Q: The target is a DUF6036 domain-containing protein from Cohnella: MEPFELEGPEPYTTRESILELFEAVDADLQEQKPIEVFVVGYSAIVLARKNNRGSNDVDIIPSRFSRVFSRHGLEVFDEHYFYFPEGYKDRAVEVERKFACLAVKVVDAHDIWFSKLAAYRSKDKVDMIEMIREGVVDPSILDTMFERWNAHWFNGSAELSANYAEVRHCDSPDRHS

The starting design is this minibinder: MKMKVREDSKIDKDALKALADKLEQYGYVTAEVLEQEPLYIYAKLTNKDGIEFIWEIWDENGLLKAKIQ

Folding the sequences together gives this model.
Amino acid sequence: MEPFELEGPEPYTTRESILELFEAVDADLQEQKPIEVFVVGYSAIVLARKNNRGSNDVDIIPSRFSRVFSRHGLEVFDEHYFYFPEGYKDRAVEVERKFACLAVKVVDAHDIWFSKLAAYRSKDKVDMIEMIREGVVDPSILDTMFERWNAHWFNGSAELSANYAEVRHCDSPDRHS
Amino acid sequence: MKMKVREDSKIDKDALKALADKLEQYGYVTAEVLEQEPLYIYAKLTNKDGIEFIWEIWDENGLLKAKIQ
Repeated sequence: MEPFELEGPEPYTTRESILELFEAVDADLQEQKPIEVFVVGYSAIVLARKNNRGSNDVDIIPSRFSRVFSRHGLEVFDEHYFYFPEGYKDRAVEVERKFACLAVKVVDAHDIWFSKLAAYRSKDKVDMIEMIREGVVDPSILDTMFERWNAHWFNGSAELSANYAEVRHCDSPDRHS
Repeated sequence: MKMKVREDSKIDKDALKALADKLEQYGYVTAEVLEQEPLYIYAKLTNKDGIEFIWEIWDENGLLKAKIQ
């Protein structure tokens, strides 16, 4: 009897294993009309080859609902949860893999970064700092996006300006919770 | 595999060691603690192939739990 409990399925360890999941989904869909799927979360980073990181879940925003998504263990979201910068769909990049039914598009890491700024939980702050340190996002691009994003969703909130400054200029602090 | 936690951790060290040993059996070789609270660890674990995973580890009513984010 172990003094701990592990939760969750085996992780997706590579870009190829995530693409194989989508191939399996595509084969089961049997749809006549294409379904556009936006990949969000850290699986988007894996698919974009921004770092060498695995992921437990593959999180998507599909253009149409299908029970096939959840049957294959995909996490389905409504885009209203994320507060992405305007134009995120146009910045998303389609994966270089042919599907019969699917168009799989990867949400840009900068858009994912801003969704974490909106949530701003302790773990989101950690993730945002790590994404800068690992070069997953370009700080100069974050700077050009921030004012428009804050104006659009939050009417230029001073609180979000302070939060942005906190994580944007945190070069290598020794952090304690 | 060693998980370097701050002294203010209240997580059972024997349970944490047992968890670390199990994760080593699964192929994890290093752990970097990114964030810590008395009953919570947010860590980056790297496996033998160099692939990184974010793990949440926490005490829930005396039972140590862990999952990949």

A: All structures and effects on binding described here are computed predictions, not laboratory measurements.

Q: What does the edit K44R do to the starting design, our template?

A: Binder K44, on strand 2, only grazes target E130 and E134. With arginine, predicted affinity is lower. The candidate has no reliably modelled position on the target, so there are no contacts to explain why keeping the positive charge is not enough.

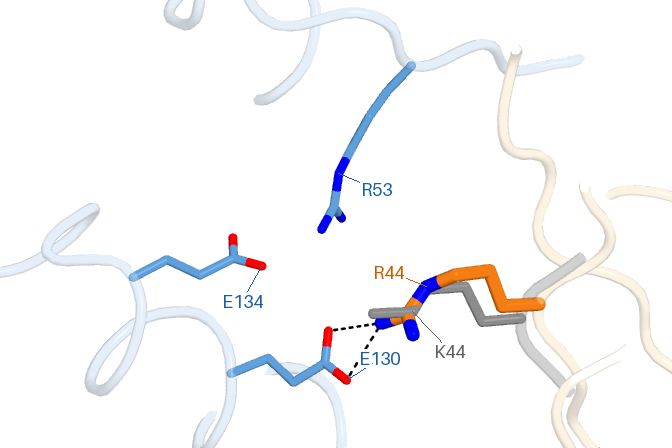
K44R near target R53, E130 and E134, with the old side chain gray, the new one orange and target residues blue. The close-ups each come from a single predicted structure, whose polar contacts are dashed; the discussion ignores those that don't recur across predictions.

Q: What about K22L+L34Q+L63R?

A: Binder K22, on helix 1, forms a salt bridge with target E2 and lies against F4. L34, on strand 1, touches target V126, and L63, on strand 4, meets target F4 and E5. Predicted affinity is lower, and the binder's placement is uncertain. Losing a charge pair and two nonpolar side chains could contribute, but the edits cannot be separated.

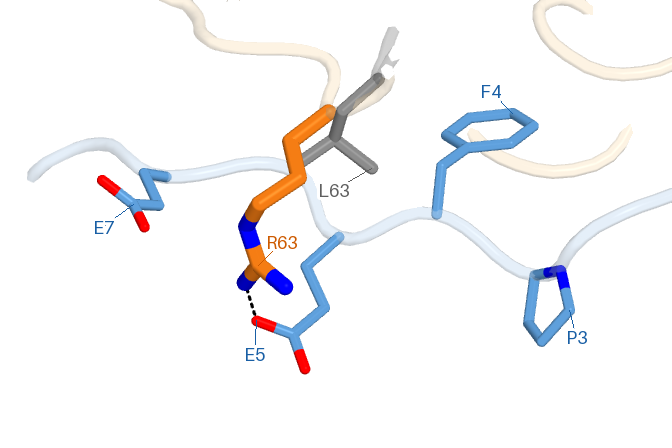
L63R beside target P3, F4, E5 and E7.

Q: How does L34Y+Q69M fare?

A: Binder L34 rests against target V126, while the terminal Q69 hydrogen-bonds to target D127. This candidate has lower predicted affinity and no dependable bound structure. Methionine cannot replace glutamine's side-chain hydrogen bond, and tyrosine may be too bulky at position 34.

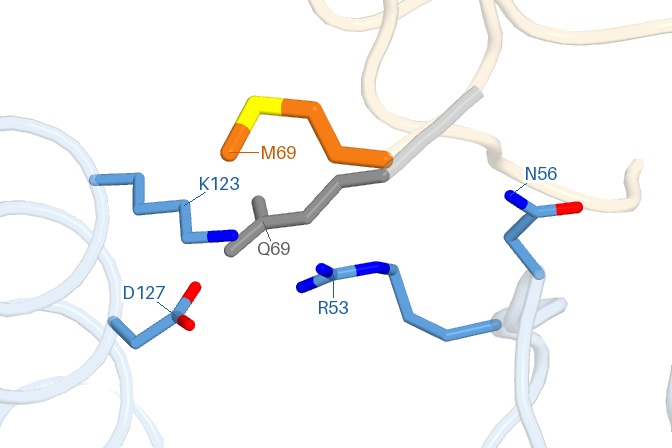
Q69M among target R53, N56, K123 and D127.

Q: And V5I+V29E+Y42E?

A: Binder V5, in a loop, and V29, on strand 1, make no consistent target contact. Binder Y42, on strand 2, lies against K123, V126 and D127 of a target helix and hydrogen-bonds to D127. Predicted affinity comes out lower, with no clear docking position. A plausible cause is trading that ring for a negative charge beside D127, though the other edits may contribute.

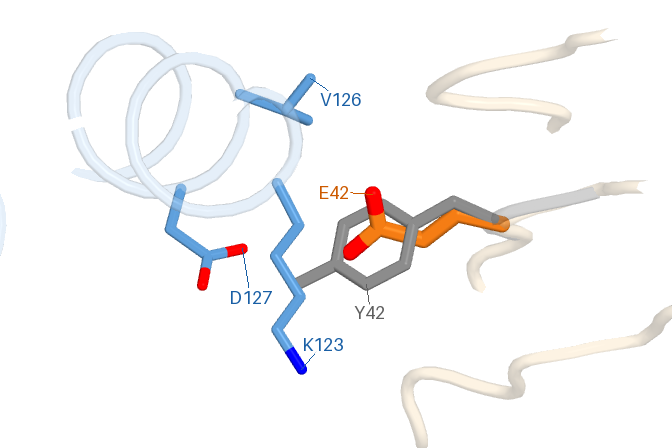
Y42E, overlaid on the template's pose, with target K123, V126 and D127.

Q: What happens with L63D alone?

A: Binder L63 touches target F4 and E5. Predicted affinity is about the same, and the template stays. The aspartate sits near the like charge of target E5. Binder K67 gains a salt bridge to target D57, while binder K65 loses its bridge to E7 and binder F53 loses contact with P11. Either these shifts offset each other or the leucine contributes little.

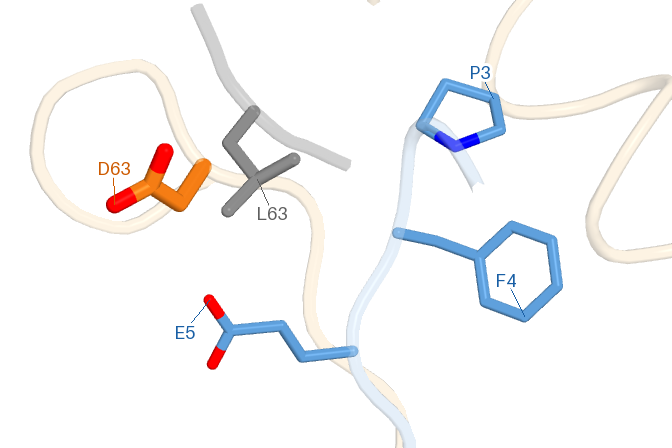
L63D next to target P3, F4 and E5.

Q: What does A18Y do?

A: Binder A18, on helix 1, sits against target P3 and F4. Tyrosine lowers predicted affinity and leaves the complex poorly defined. A large ring probably cannot fit where alanine's methyl group lets the helix approach closely.

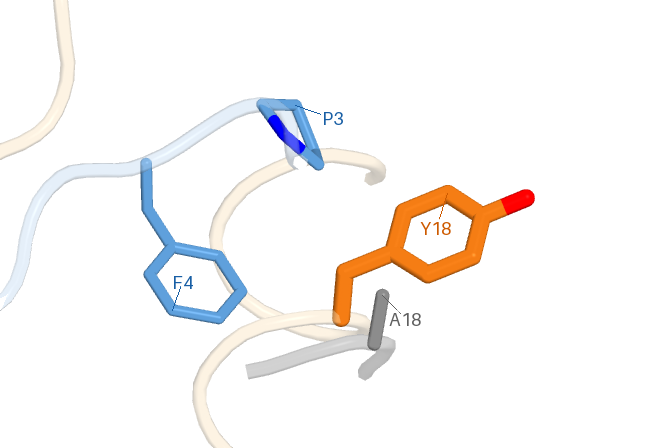
A18Y facing target P3 and F4.

Q: How about E35I+F53V?

A: Binder E35, on strand 1, hydrogen-bonds to target S122 and touches V126. Binder F53, on strand 3, contacts target P11, T13 and G54. Predicted affinity is higher, and this candidate becomes the template.

I35 lies against target S122, K123 and V126, and V53 against target Y12 and G54. Binder E32 gains a salt bridge to target R133 and binder I68 reaches Y12, although binder E60 now approaches the like charge of E7. Both new side chains are beta-branched, which suits strands, and isoleucine may better match the nonpolar surface around V126. Neither edit can take the credit alone.

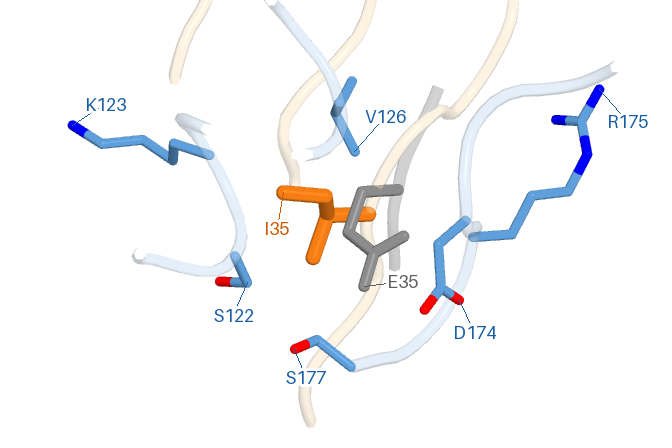
E35I with target S122, K123, V126 and nearby C-terminal residues.

Q: On that template, what comes of L19I+Y42W+Q69R?

A: Binder L19, on helix 1, touches target F4. Binder Y42 contacts target K123 and V126 and hydrogen-bonds to D127, and binder Q69 shares a backbone hydrogen bond with target N56. Predicted affinity is much lower, and no trustworthy arrangement emerges. Tryptophan, like the earlier glutamate, lacks tyrosine's hydroxyl, which may matter, but the other edits could also disturb the fit.

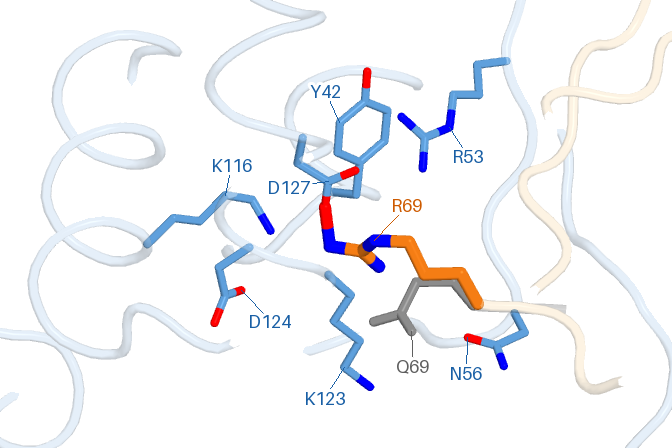
Q69R surrounded by target residues including Y42, R53, N56, K123 and D127.

Q: What about K44R+V53Y?

A: In this template, binder K44 forms salt bridges with target E130 and E134, near the positive R53 and R133. Binder V53 touches target Y12 and G54. The pair gives lower predicted affinity. R44 keeps only the bridge to E130, and Y53 keeps only G54. Binder E32 also loses its bridge to target R133, and binder Y42 its contact with V126. Since K44R is unfavorable alone in the starting design, it may account for part of this drop.

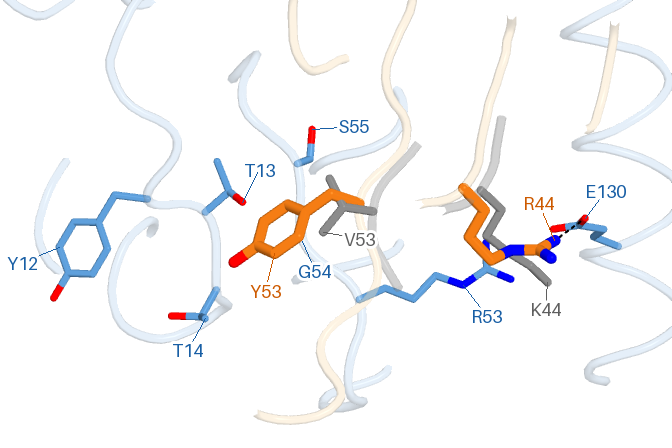
K44R+V53Y with target residues including Y12, R53, G54 and E130.

Q: And K44M+I51T?

A: Binder K44 has those same salt bridges, and I51, on strand 3, leans on target Y12. Here too, predicted affinity is lower. M44 merely brushes target R53, and T51 contacts target N52 instead of Y12. Losing the charge pairs, the nonpolar contact or both could be responsible.

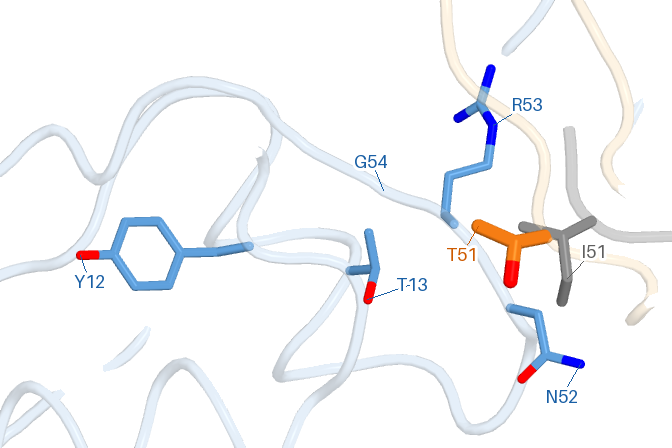
I51T near target Y12, T13, N52, R53 and G54.

Q: How does V33Y+N47F compare?

A: Binder V33, on strand 1, has no lasting target contact, and N47, on strand 2, only skims target Y12. Predicted affinity is essentially unchanged, so neither edit is kept. The new rings engage the target no more than the old side chains, which probably explains it. Elsewhere, binder K65 gains a salt bridge to target E5, and binder E52 loses one to target R53.

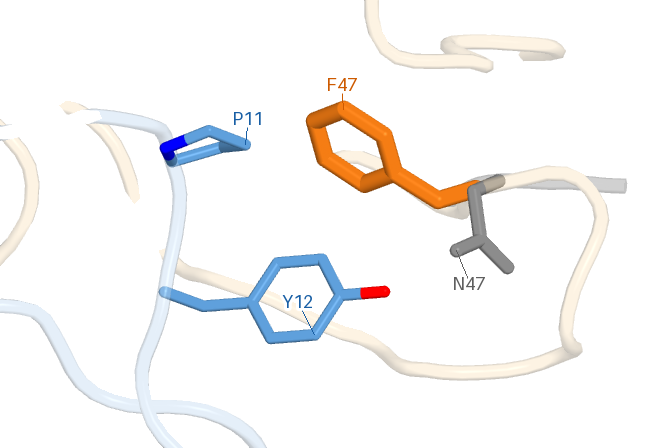
N47F beside target P11 and Y12.

Q: What is the effect of Y26K+L34W+V53Q?

A: Binder Y26, on helix 1, lies against target L6 and E10 and hydrogen-bonds to E10. L34 touches target V126, E130 and P173, and V53 touches target Y12 and G54. Predicted affinity is far lower, without a credible bound pose. Three contact patches change together, so lost ring packing, crowding by tryptophan and added polarity are all possible causes.

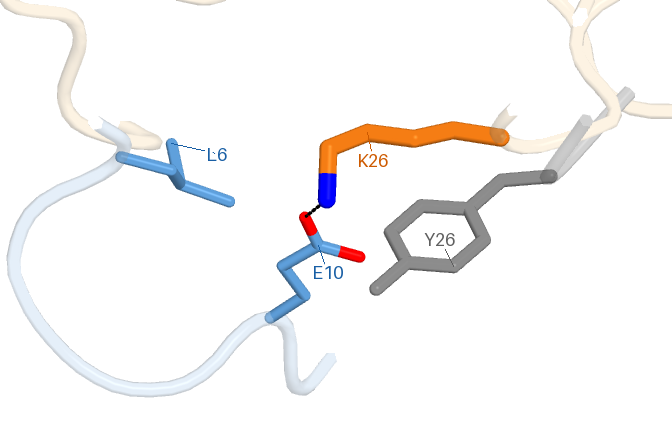
Y26K with target L6 and E10.

Q: What about I35Q+G50L+I51K?

A: Binder I35 contacts target S122, K123 and V126. On strand 3, the backbone of G50 hydrogen-bonds to target N52, and I51 touches target Y12. These edits leave predicted affinity much lower and the binding mode unresolved. Two nonpolar side chains become polar, and leucine may resist a backbone shape that glycine allows, but their shares are unknown.

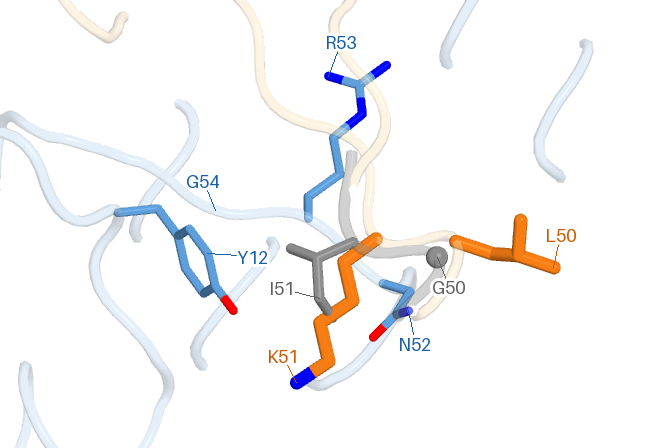
G50L+I51K, overlaid on the template's pose, with target Y12, N52, R53 and G54.

Q: How does L19F+K22E turn out?

A: Binder L19 and K22 both rest on target F4. Predicted affinity is far lower. Both replacements still touch F4, and F19 also reaches target L6, but binder Y26 loses L6 and binder L63 loses target E5. The larger ring may displace its neighbors, and glutamate may suit this acidic stretch of the target poorly.

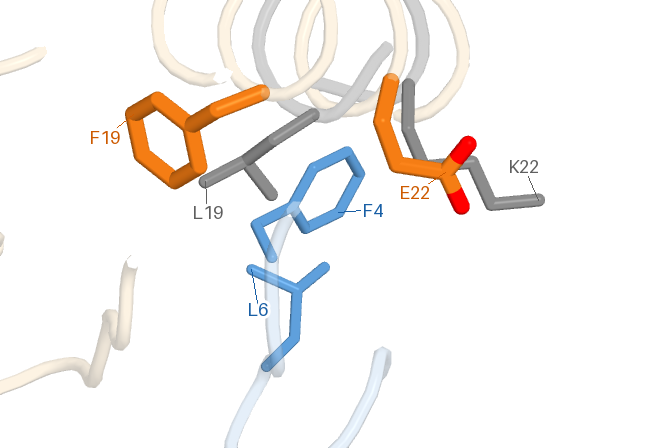
L19F+K22E against target F4 and L6.

Q: What does I35L do?

A: Binder I35 sits against target S122, K123 and V126. With leucine, predicted affinity is higher, making this the new template. L35 consistently touches only S122, so the contacts do not explain the gain. Its different branching may simply fit more comfortably.

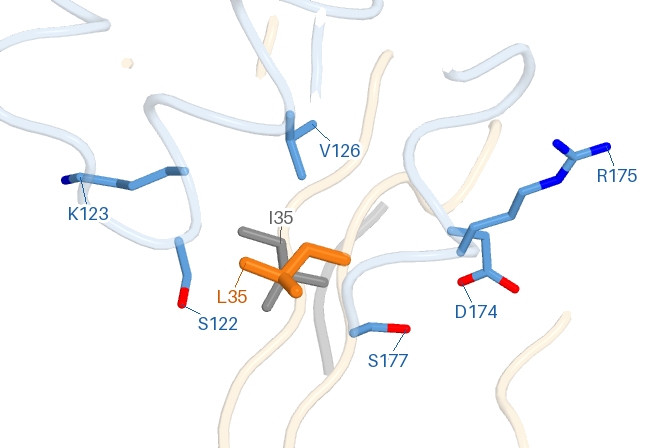
I35L with target S122, K123, V126 and nearby C-terminal residues.

Q: And A15L?

A: Binder A15, on helix 1, touches target P3. Predicted affinity is lower with leucine. L15 still meets P3, and binder K22 gains a salt bridge to target E2, but binder A18, W58 and L63 lose contact with target P3, E7 and E5, respectively. The extra bulk probably nudges the target's N-terminal segment out of place.

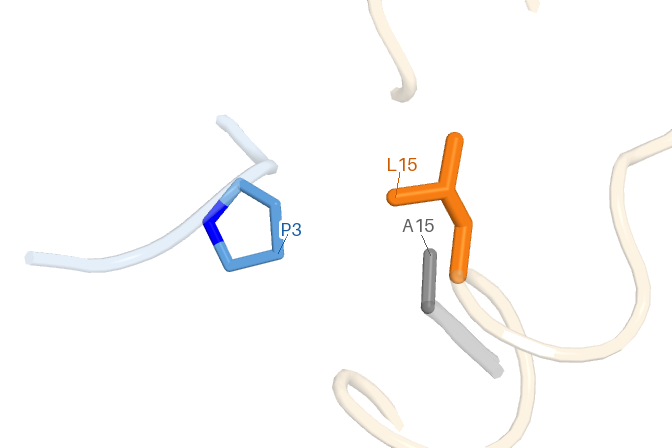
A15L beside target P3.

Q: What comes of A20Q+I54F+W55M?

A: Binder A20, on helix 1, has no regular target contact. On strand 3, I54 only grazes target R53, and W55 hardly reaches target L6. Predicted affinity is much higher, and all three edits enter the template.

F54 lies against target Y42, R53 and E130, while Q20 and M55 engage the target no more than their predecessors. Binder L19 and L23 now touch target L6, and binder Y28 hydrogen-bonds to the backbone of target P9. Binder K44 is no longer close to the like charge of R53, though hydrogen bonds from binder N47 to Y12 and G50 to N52 disappear. The phenylalanine may fill an underused site, and the slimmer methionine may let helix 1 close on L6, but no candidate isolates either effect.

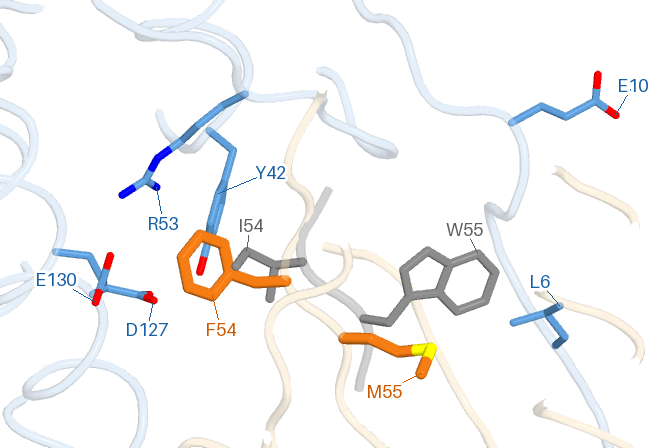
I54F+W55M with target L6, E10, Y42, R53, D127 and E130.

Q: What does A15L do on this template?

A: Binder A15 still touches target P3. This time predicted affinity is much lower. L15 contacts target P3 and E5, and binder K22 gains contact with E2. However, binder Y26 loses target E10, Y28 loses its hydrogen bond to target P9, and K65 loses its salt bridge to target E5. As before, added bulk seems to unsettle contacts farther along the segment.

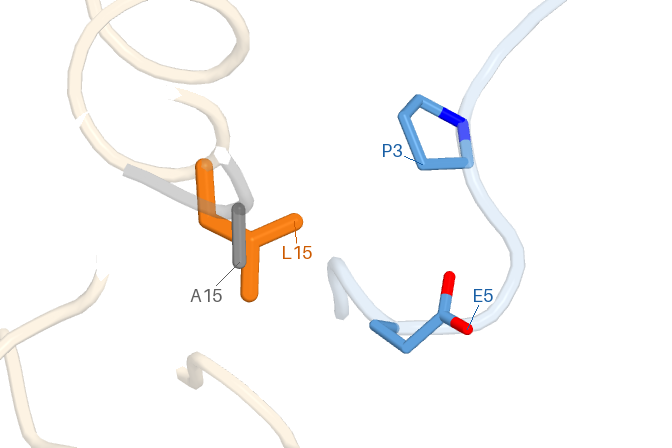
A15L beside target P3 and E5.

Q: Which design is best overall?

A: It carries A20Q+E35L+F53V+I54F+W55M. Its interface is confidently modelled, and its predicted affinity is much higher than the starting design's. Its sequence is: MKMKVREDSKIDKDALKALQDKLEQYGYVTAEVLLQEPLYIYAKLTNKDGIEVFMEIWDENGLLKAKIQ

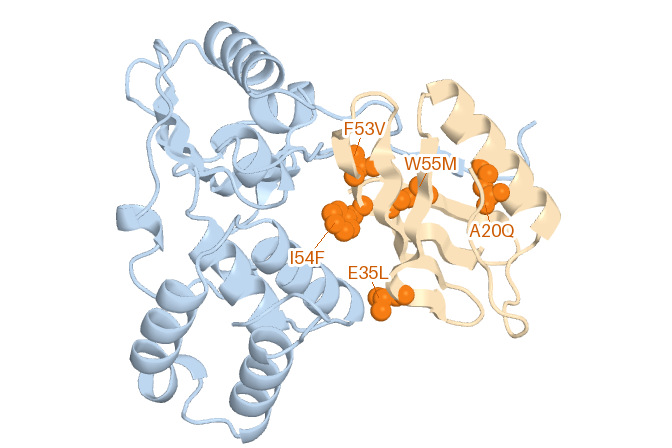
The final complex, with the target pale blue, the binder pale orange and side chains that differ from the start as orange spheres.

Q: What does this target want from a binder?

A: The predictions favor backbone pairing supported by well-fitted side chains. Binder L64, A66 and I68 pair with the target strand at E5 and E7, while binder E52 and Q69 pair with the target loop at N52, G54 and N56.

Against target P3, F4 and L6, the favored helix has small alanines at 15 and 18, leucines at 19 and 23, and Y26, with K22 reaching target E2. Along the target's helical surface, the predictions favor binder leucines at 34 and 35, Y42 hydrogen-bonding to target D127, and K44 pairing with target E130. On binder strand 3, they favor nonpolar I51, compact V53, aromatic F54 and flexible M55. Support for many of these choices comes only from combined edits.

The predictions argue against bulk at binder positions 15 and 18 and arginine at 44. Less certainly, they discourage replacing binder Y42, making positions 35, 51 and 53 polar, or combining a larger residue at 19 with an acidic one at 22.